Client: The target is a lipoprotein from Actinomycetota, possibly just one domain of it. Its sequence is: MALAAVLMLVGSACSKGRGGSVTSYGVFAQKFRYNGMPASIKTGNIQINFSNRESFSIVHEMIVAQVPSGKTAQDLIESAKVAGCEGGGDCESQYLHFGEVDDVSTGATISGVFDLPPGQYFLACWQQGTPEGTDNGPTHLSIGMVHVFTVTP

The starting design is a 73-residue minibinder: DRLHVKPRFRGVRVDIDVERDGDDIRVEVEVENDDDDLTVDVEVDIEDDGTVVIDMEVEDDDGDELARFFLTV

Predicted structure:
Amino acid sequence: MALAAVLMLVGSACSKGRGGSVTSYGVFAQKFRYNGMPASIKTGNIQINFSNRESFSIVHEMIVAQVPSGKTAQDLIESAKVAGCEGGGDCESQYLHFGEVDDVSTGATISGVFDLPPGQYFLACWQQGTPEGTDNGPTHLSIGMVHVFTVTP
Amino acid sequence: DRLHVKPRFRGVRVDIDVERDGDDIRVEVEVENDDDDLTVDVEVDIEDDGTVVIDMEVEDDDGDELARFFLTV
Repeated sequence: MALAAVLMLVGSACSKGRGGSVTSYGVFAQKFRYNGMPASIKTGNIQINFSNRESFSIVHEMIVAQVPSGKTAQDLIESAKVAGCEGGGDCESQYLHFGEVDDVSTGATISGVFDLPPGQYFLACWQQGTPEGTDNGPTHLSIGMVHVFTVTP
Repeated sequence: DRLHVKPRFRGVRVDIDVERDGDDIRVEVEVENDDDDLTVDVEVDIEDDGTVVIDMEVEDDDGDELARFFLTV
């Protein structure tokens, strides 16, 4: 059952700060690559502070998904090159997602908290934006926008 | 200046759009939830200095937090 709500605010208002206790990692997208995520991290509630630091107006995403047994980063890249897989769809949803942030604009930073059991995971982007501002380029995963990492006990 | 972010977790989809025009700030948050077992809570605060804080929590039926997304603009 779907629930949809729209909230629109215009103006200035007072605010509250926010706190939490999790293991935190800074990750940024630049030149169609993820940067800053270690190759190995401990299991648990993981905060990823994701920033889009491209030098041009573009959207990126960061899916957090499990690497299928026996697959490599190159296998993931090749999966995005299959005809009909442009921009993801069923080709993206075949992977087990643990959370994601889509359509992160240049200059934006968003934090997500993900519960990651031990295993192998990857960050990836299925967007098709180009530096020229079109939305018909190669899927970013297919040109290498992926980072595989291990979560240990 | 305009900033757009779409957090996702299972059947929960959030679309966040923040637009600045001088001192004027427009914040639009759209939430869609296809997962009957989940509750989504979104808090939007605009600070006196114009900083926008958006905090989204996804909980299960037991009240346990399964995912959290937040941004400061």

Where does it sit on the target?

Consultant: Along the target's strands and an adjoining loop. All the structures and effects on binding here are a prediction model's presumably reasonable guesses, and none is a measurement.

In the binder's first strand, His4, Lys6 and Arg8 form backbone hydrogen bonds with target Ser105, Asp102 and Glu100, and the two basic side chains make salt bridges to target aspartates. In its sixth strand, Arg68 and Phe70 pair with the backbone of target Val113 and Ser111. Binder Val5, Pro7 and Leu71 gather around target Ile110.

Client: The first trial makes Arg8→Lys in the first strand and Ala67→Val in the sixth. What happens?

Consultant: It ranks far better and becomes the template, the best design so far, on which further mutations are made. Lys8 keeps the backbone bond to target Glu100 and the salt bridge to target Asp102, and now also packs against that aspartate. Ala67 only grazed target Val113, whereas the larger valine rests on target Phe114. The pose shifts, bringing binder Phe69 against target Glu100. Added hydrophobic packing is a plausible reason, but neither mutation is tested alone.

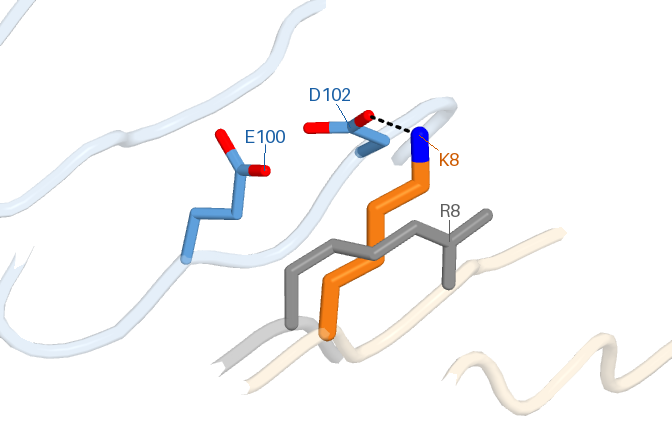
Arg8→Lys beside target Glu100 and Asp102, with the old side chain gray, the new one orange and target residues blue. Dashes in these pictures mark polar contacts in a single prediction; the text counts only contacts that most of the models share.

Client: What about His4→Gln, Pro7→Tyr and Phe69→Gln?

Consultant: That variant is far less likely to bind, by the model, which cannot place it confidently. In the template, His4 lies against target Asp103, Pro7 against target Ile110, and Phe69 across target Glu100, Val101, Gly112 and Phe114. A polar glutamine may cover that last patch poorly, and tyrosine may be too bulky for proline's place.

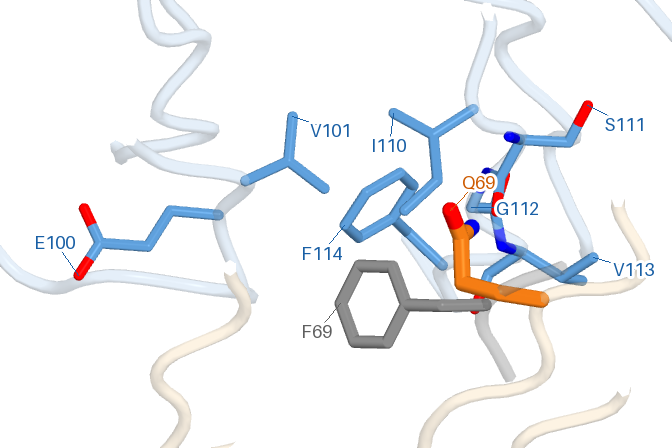
Phe69→Gln, overlaid on the earlier pose, with target residues including Glu100, Val101, Gly112 and Phe114.

Client: And Gly63→Glu in a loop, with Arg68→Ile in the sixth strand?

Consultant: It ranks far worse, and no reliable pose emerges. Gly63 had no steady target contact, while Arg68 both paired with and leaned on target Val113. Isoleucine could in principle keep the backbone bond, so the cause may be altered packing, a more negative binder or a loop that needs glycine's flexibility.

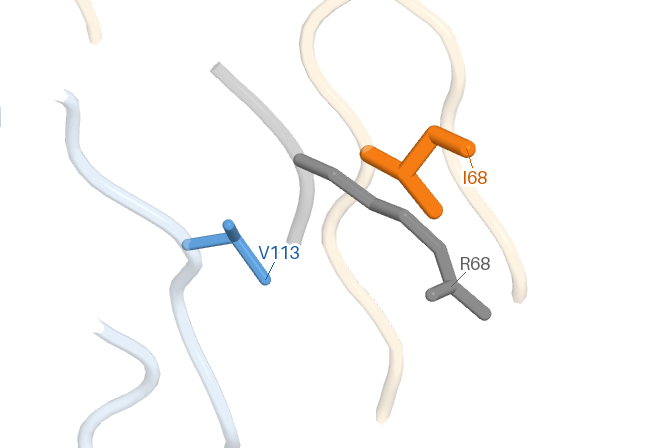
Arg68→Ile beside target Val113, overlaid on the earlier pose.

Client: How do Leu66→Asp and Phe70→Gln, both in the sixth strand, fare?

Consultant: They are expected to reduce affinity greatly, and the binder's position becomes uncertain. Leu66 had a backbone hydrogen bond with target Arg18, and Phe70 lay over target Gln47 and Ser111. Glutamine lacks the ring's broad face, and aspartate generally suits strands poorly, so either could unsettle this side of the interface.

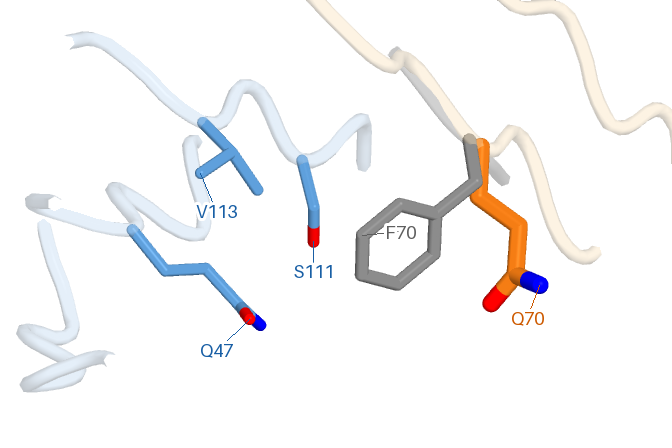
Phe70→Gln near target Gln47, Ser111 and Val113, overlaid on the earlier pose.

Client: Next come Leu3→Ile in the first strand and Glu43→His in the fourth.

Consultant: This trial ranks better, and both mutations enter the template. Ile3 touches target Ala108 just as leucine did, and position 43 has no steady target contact before or after. The pose shifts, but these contacts don't explain the gain. Isoleucine's preference for strands or the removal of a negative charge might contribute.

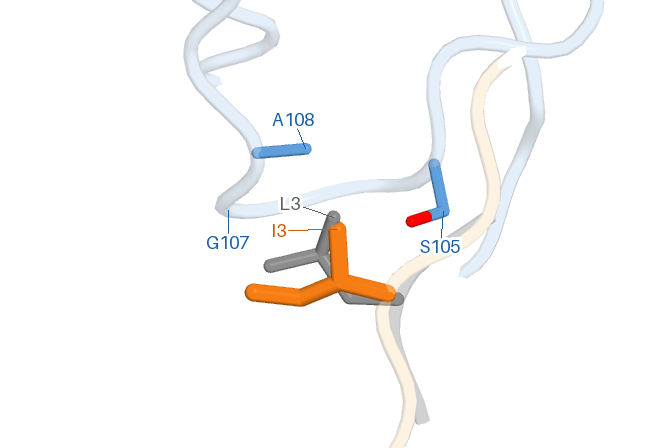
Leu3→Ile beside target Ser105, Gly107 and Ala108.

Client: What do Lys6→Arg and Phe70→Ile do?

Consultant: The modelled interface deteriorates sharply. Arg6 retains lysine's contacts with target Asp102 and Asp103, salt bridge included. Ile70 keeps the backbone bond to target Ser111 but loses the ring's packing on that residue and on target Gln47. In the shifted pose, binder Phe69 also leaves target Glu100. The losses point toward position 70, without isolating it.

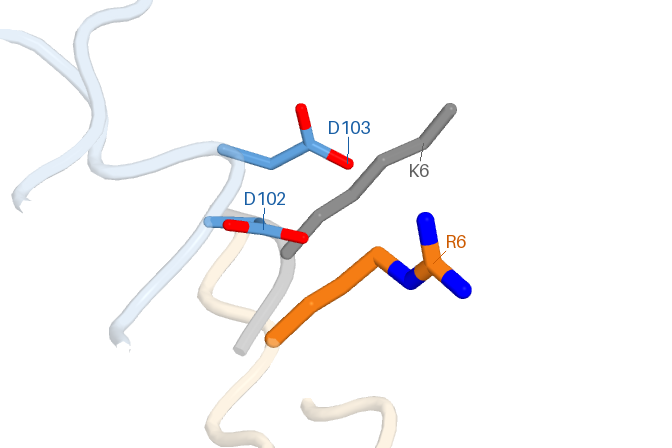
Lys6→Arg beside target Asp102 and Asp103.

Client: And Pro7→Gly, Phe70→Leu and Leu71→Glu together?

Consultant: By the model, binding is far less likely, with no dependable placement. Pro7 and Leu71 both pressed on target Ile110. Glycine leaves nothing to pack there, and glutamate brings a charge to a hydrophobic spot. Leucine may also be a poor substitute for the ring over target Gln47 and Ser111.

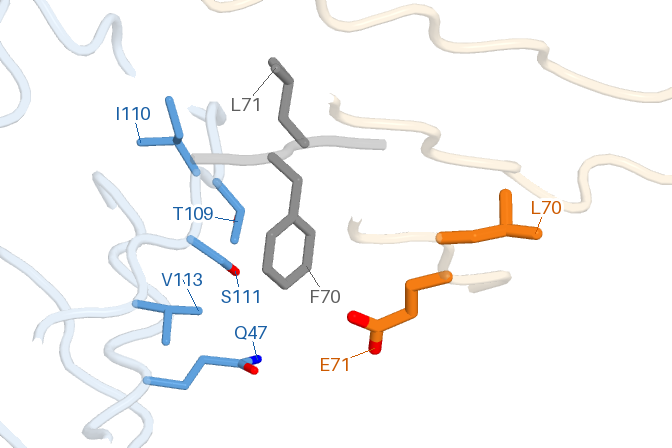
Phe70→Leu and Leu71→Glu, overlaid on the earlier pose, near target Gln47, Ile110 and Ser111.

Client: What if Lys6→Arg is paired with Asp36→Glu, in a loop?

Consultant: The pair ranks far worse, and the model settles on no clear pose. Both mutations preserve charge. Lys6 had a salt bridge to target Asp103, which arginine can also make, and Asp36 had no steady contact with the target. The contacts leave this result unexplained.

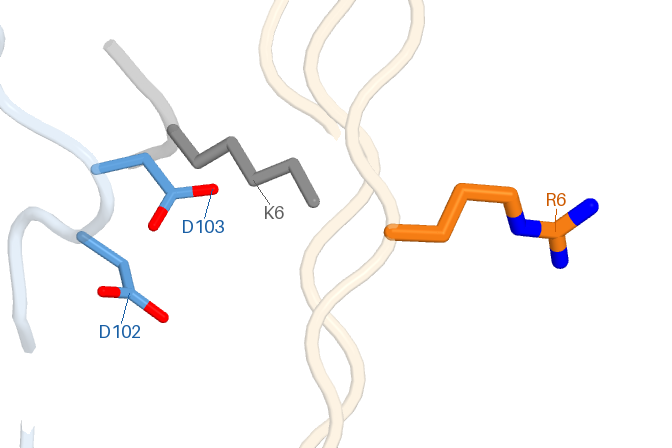
Lys6→Arg, overlaid on the earlier pose, beside target Asp102 and Asp103.

Client: And Asp36→Glu with Phe70→Ile?

Consultant: Predicted affinity falls steeply, and the binder has no trustworthy position. Removing the ring from target Gln47 and Ser111 is a plausible cost. However, Glu36 also appears in the previous trial, so an indirect effect from the loop cannot be excluded.

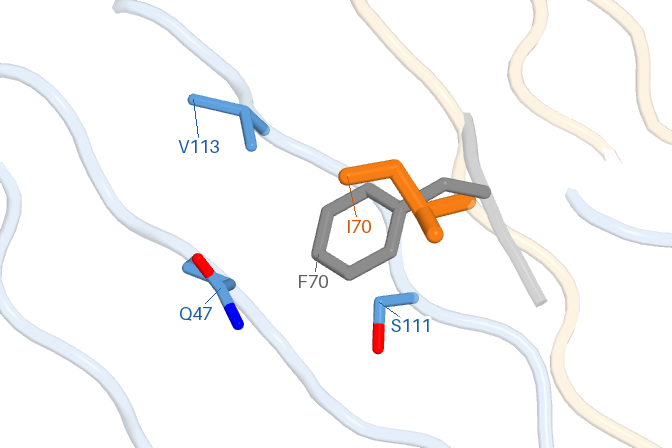
Phe70→Ile, overlaid on the earlier pose, near target Gln47, Ser111 and Val113.

Client: How about Met56→Gln in the fifth strand, with Gly63→Ser?

Consultant: The modelled interface deteriorates greatly. Met56 only brushed target Ile110, and Gly63 target Lys16, and neither replacement holds a steady contact. The larger losses lie elsewhere: as the pose moves, binder Glu65 loses its packing and salt bridge with target Arg18, and Val67 comes off target Phe114. Marginal residues may therefore help position those that do the touching.

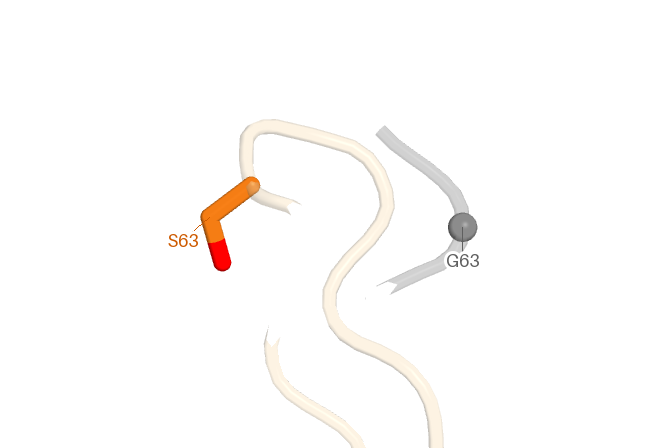
Gly63→Ser, with the old binder overlaid on the new pose and no target residue near enough to draw.

Client: What follows from Lys8→Arg and Val67→Arg?

Consultant: A far worse ranking, without a credible pose. Lys8 engaged target Glu100 and Asp102, as arginine did in the starting design. Position 67 takes the more drastic change, since a long, charged side chain replaces a compact hydrophobic one against target Phe114. That looks unfavorable, though the reversion may cost something too.

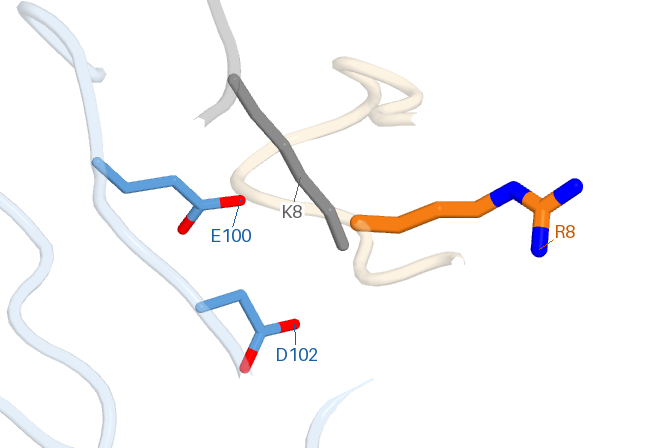
Lys8→Arg, overlaid on the earlier pose, beside target Glu100 and Asp102.

Client: And Lys6→Ala with Lys8→Arg?

Consultant: These are expected to reduce affinity sharply, and the predicted placement is unreliable. Alanine cannot replace the salt bridge from Lys6 to target Asp103, and it offers much less surface to target Asp102. Arg8 stays positive but changes shape. This acidic stretch may favor two basic partners, although the two effects aren't separated.

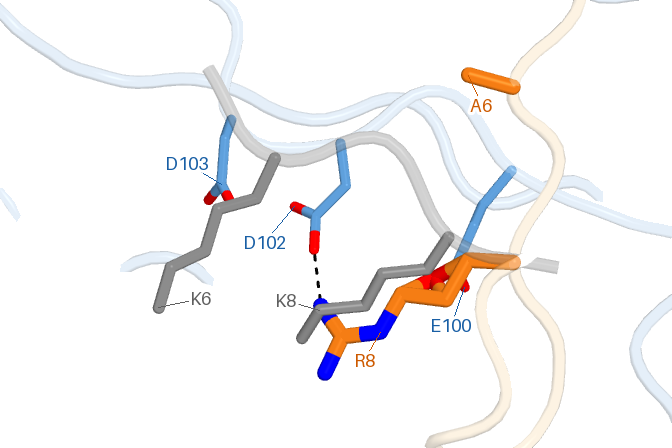
Lys8→Arg and Lys6→Ala with target Glu100, Asp102 and Asp103.

Client: The next trial has Val5→Gly in the first strand and Glu65→Tyr in a loop.

Consultant: It ranks far worse and yields no convincing pose. Val5 nestled against target Val104 and Ile110, while Glu65 formed a salt bridge with target Arg18. Glycine removes the hydrophobic side chain and may loosen the strand, and tyrosine cannot supply the negative charge.

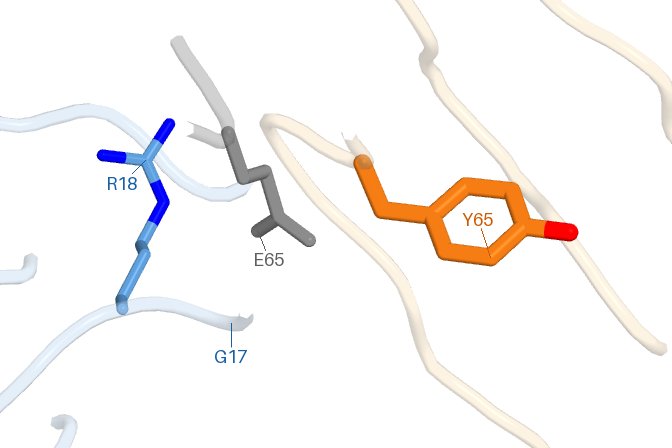
Glu65→Tyr, overlaid on the earlier pose, beside target Gly17 and Arg18.

Client: What about Val67→Gln, Phe70→Asn and Leu71→Asn?

Consultant: The model finds this variant far less likely to bind and cannot dock it with confidence. Val67 met target Phe114, Phe70 covered target Gln47 and Ser111, and Leu71 met target Ile110. Turning all three into polar amides probably strips the sixth strand of much of its packing.

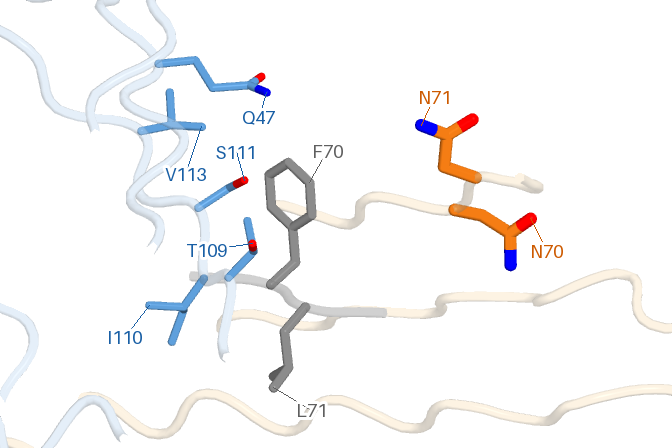
Phe70→Asn and Leu71→Asn, overlaid on the earlier pose, near target Gln47, Ile110 and Ser111.

Client: And Arg2→Lys, early in the first strand, with Glu65→Gln and Phe70→Arg?

Consultant: Here the modelled interface deteriorates badly. Position 2 skims target Ser105 either way. Neutral Gln65 loses the salt bridge and scarcely reaches target Arg18, while Arg70 retains only the backbone bond to target Ser111. The pose shifts, and Val67 parts from target Phe114. Backbone pairing apparently cannot make up for these side-chain losses.

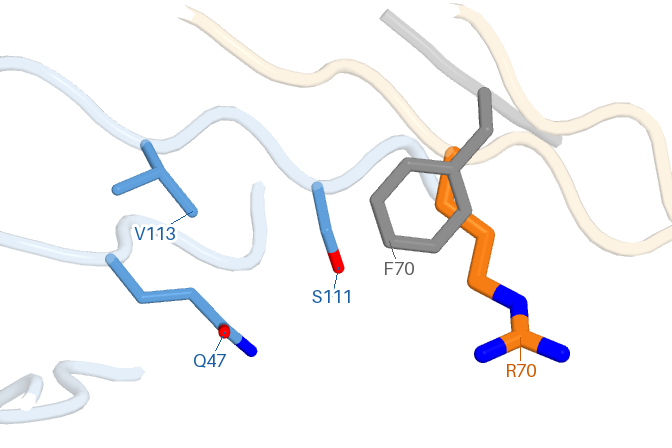
Phe70→Arg near target Gln47, Ser111 and Val113.

Client: How does Ile16→Val, in the second strand, do with Phe70→Ile?

Consultant: It ranks far worse. Neither residue at position 16 steadily touches the target. In a shifted pose, Ile70 again keeps its backbone bond to target Ser111 without packing on target Gln47 or Ser111. The recurrence suggests that being hydrophobic is not enough here, and that the flat ring matters.

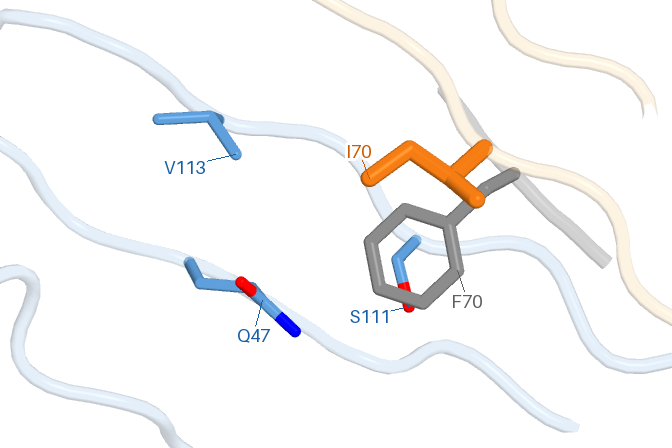
Phe70→Ile beside target Gln47, Ser111 and Val113.

Client: What do Leu66→Tyr and Phe69→His give?

Consultant: A large expected drop in affinity, with no well-defined pose. Histidine is aromatic, but smaller and more polar than phenylalanine, and may suit the patch around target Val101 and Phe114 less well. Leu66's hydrogen bond with target Arg18 used the backbone, so tyrosine's share is hard to judge.

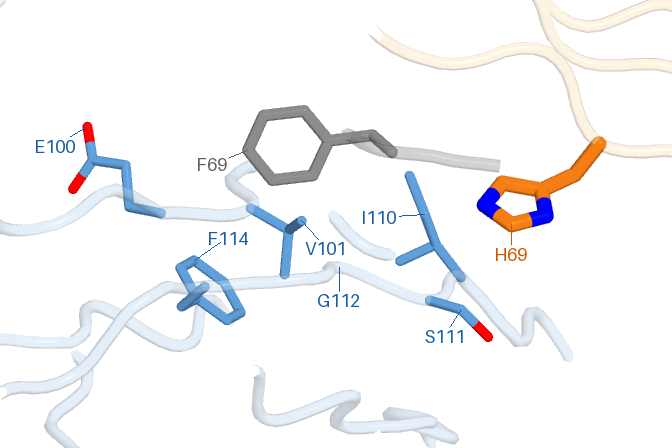
Phe69→His, overlaid on the earlier pose, with target residues including Glu100, Val101, Gly112 and Phe114.

Client: And Lys6→Arg with Glu57→Arg and Glu59→Phe, the latter two in the fifth strand?

Consultant: Together they are expected to enhance affinity, and all three join the template. The pose shifts, and Arg6 keeps its backbone bond and packing with target Asp102 but loses its hold on target Asp103, including the salt bridge. Neither glutamate had a steady target contact; Arg57 has none either, and Phe59 just grazes target Ser15. The contacts thus don't explain the gain, though a less negative binder might suit this acidic site. Arg6 also appears in two far worse variants, so it earns no credit by itself.

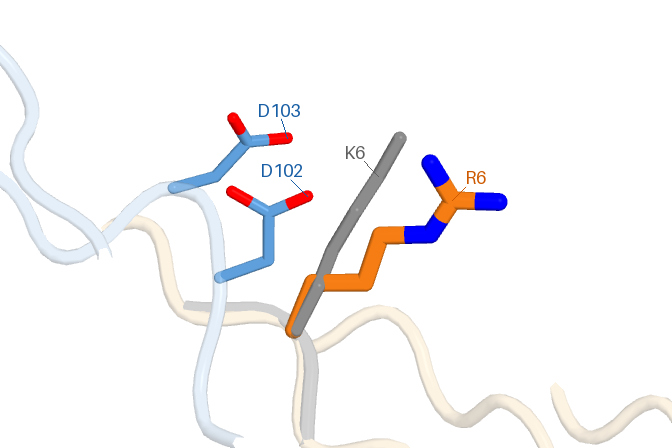
Lys6→Arg beside target Asp102 and Asp103, with the old binder overlaid on the new pose.

Client: What do Asp36→Glu and Phe70→Ile do on this template?

Consultant: The variant ranks worse, so neither is kept. Position 36 still has no steady target contact, and Ile70 again keeps only the backbone bond to target Ser111. The pose moves, letting Arg6 pack against target Asp103. The penalty is smaller than the same pair incurred earlier, suggesting that the surrounding sequence affects its size.

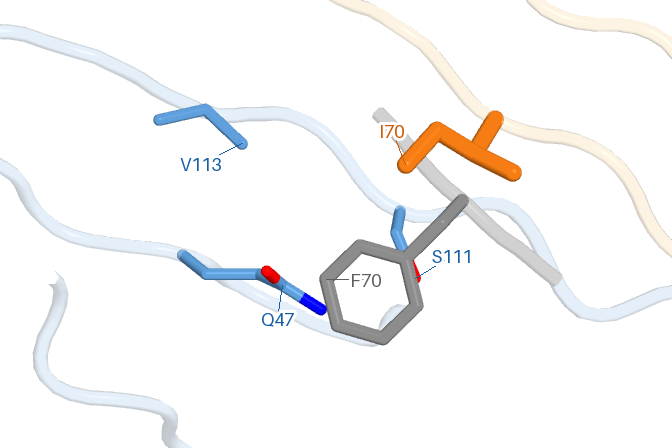
Phe70→Ile with target Gln47, Ser111 and Val113.

Client: Which design is best overall?

Consultant: The one carrying Leu3→Ile, Lys6→Arg, Arg8→Lys, Glu43→His, Glu57→Arg, Glu59→Phe and Ala67→Val. It ranks far better than the start, and its interface is predicted with confidence. Its sequence is: DRIHVRPKFRGVRVDIDVERDGDDIRVEVEVENDDDDLTVDVHVDIEDDGTVVIDMRVFDDDGDELVRFFLTV

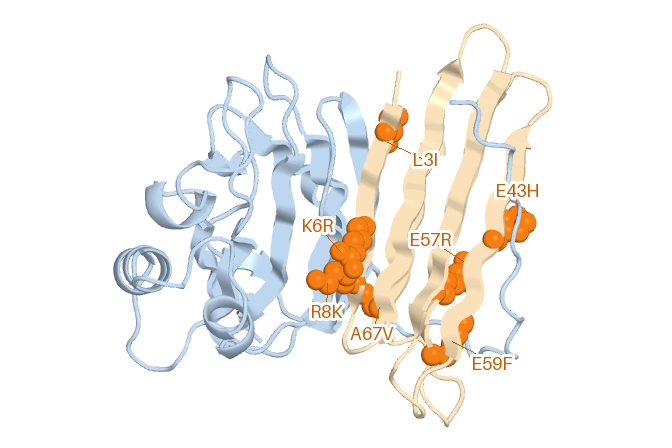
The whole final complex, with the target pale blue, the binder pale orange and side chains that differ from the start as orange spheres.

Client: So what does this target want from a binder?

Consultant: The predictions favor two strands that pair with its backbone, through binder positions 4, 6 and 8 on one and 68 and 70 on the other. Basic side chains at 6 and 8 suit the acidic stretch, where Arg6 ends up against target Asp102 and Lys8 bridges to target Glu100.

They also favor hydrophobic packing: Val5, Pro7 and Leu71 around target Ile110, Val67 and Phe69 on target Phe114, Ile3 on target Ala108, and the never-varied Phe9 on target Phe98. Phe70 over target Gln47 and Ser111 has the most repeated support, since every variant replacing it ranks lower.

They disfavor polar or charged replacements at 67, 69, 70 and 71, glycine at 5 or 7, and changes to loop residues Gly63 and Glu65, although neither is among the final design's main contacts. Every trial combines mutations, so each of these single-position preferences remains an inference.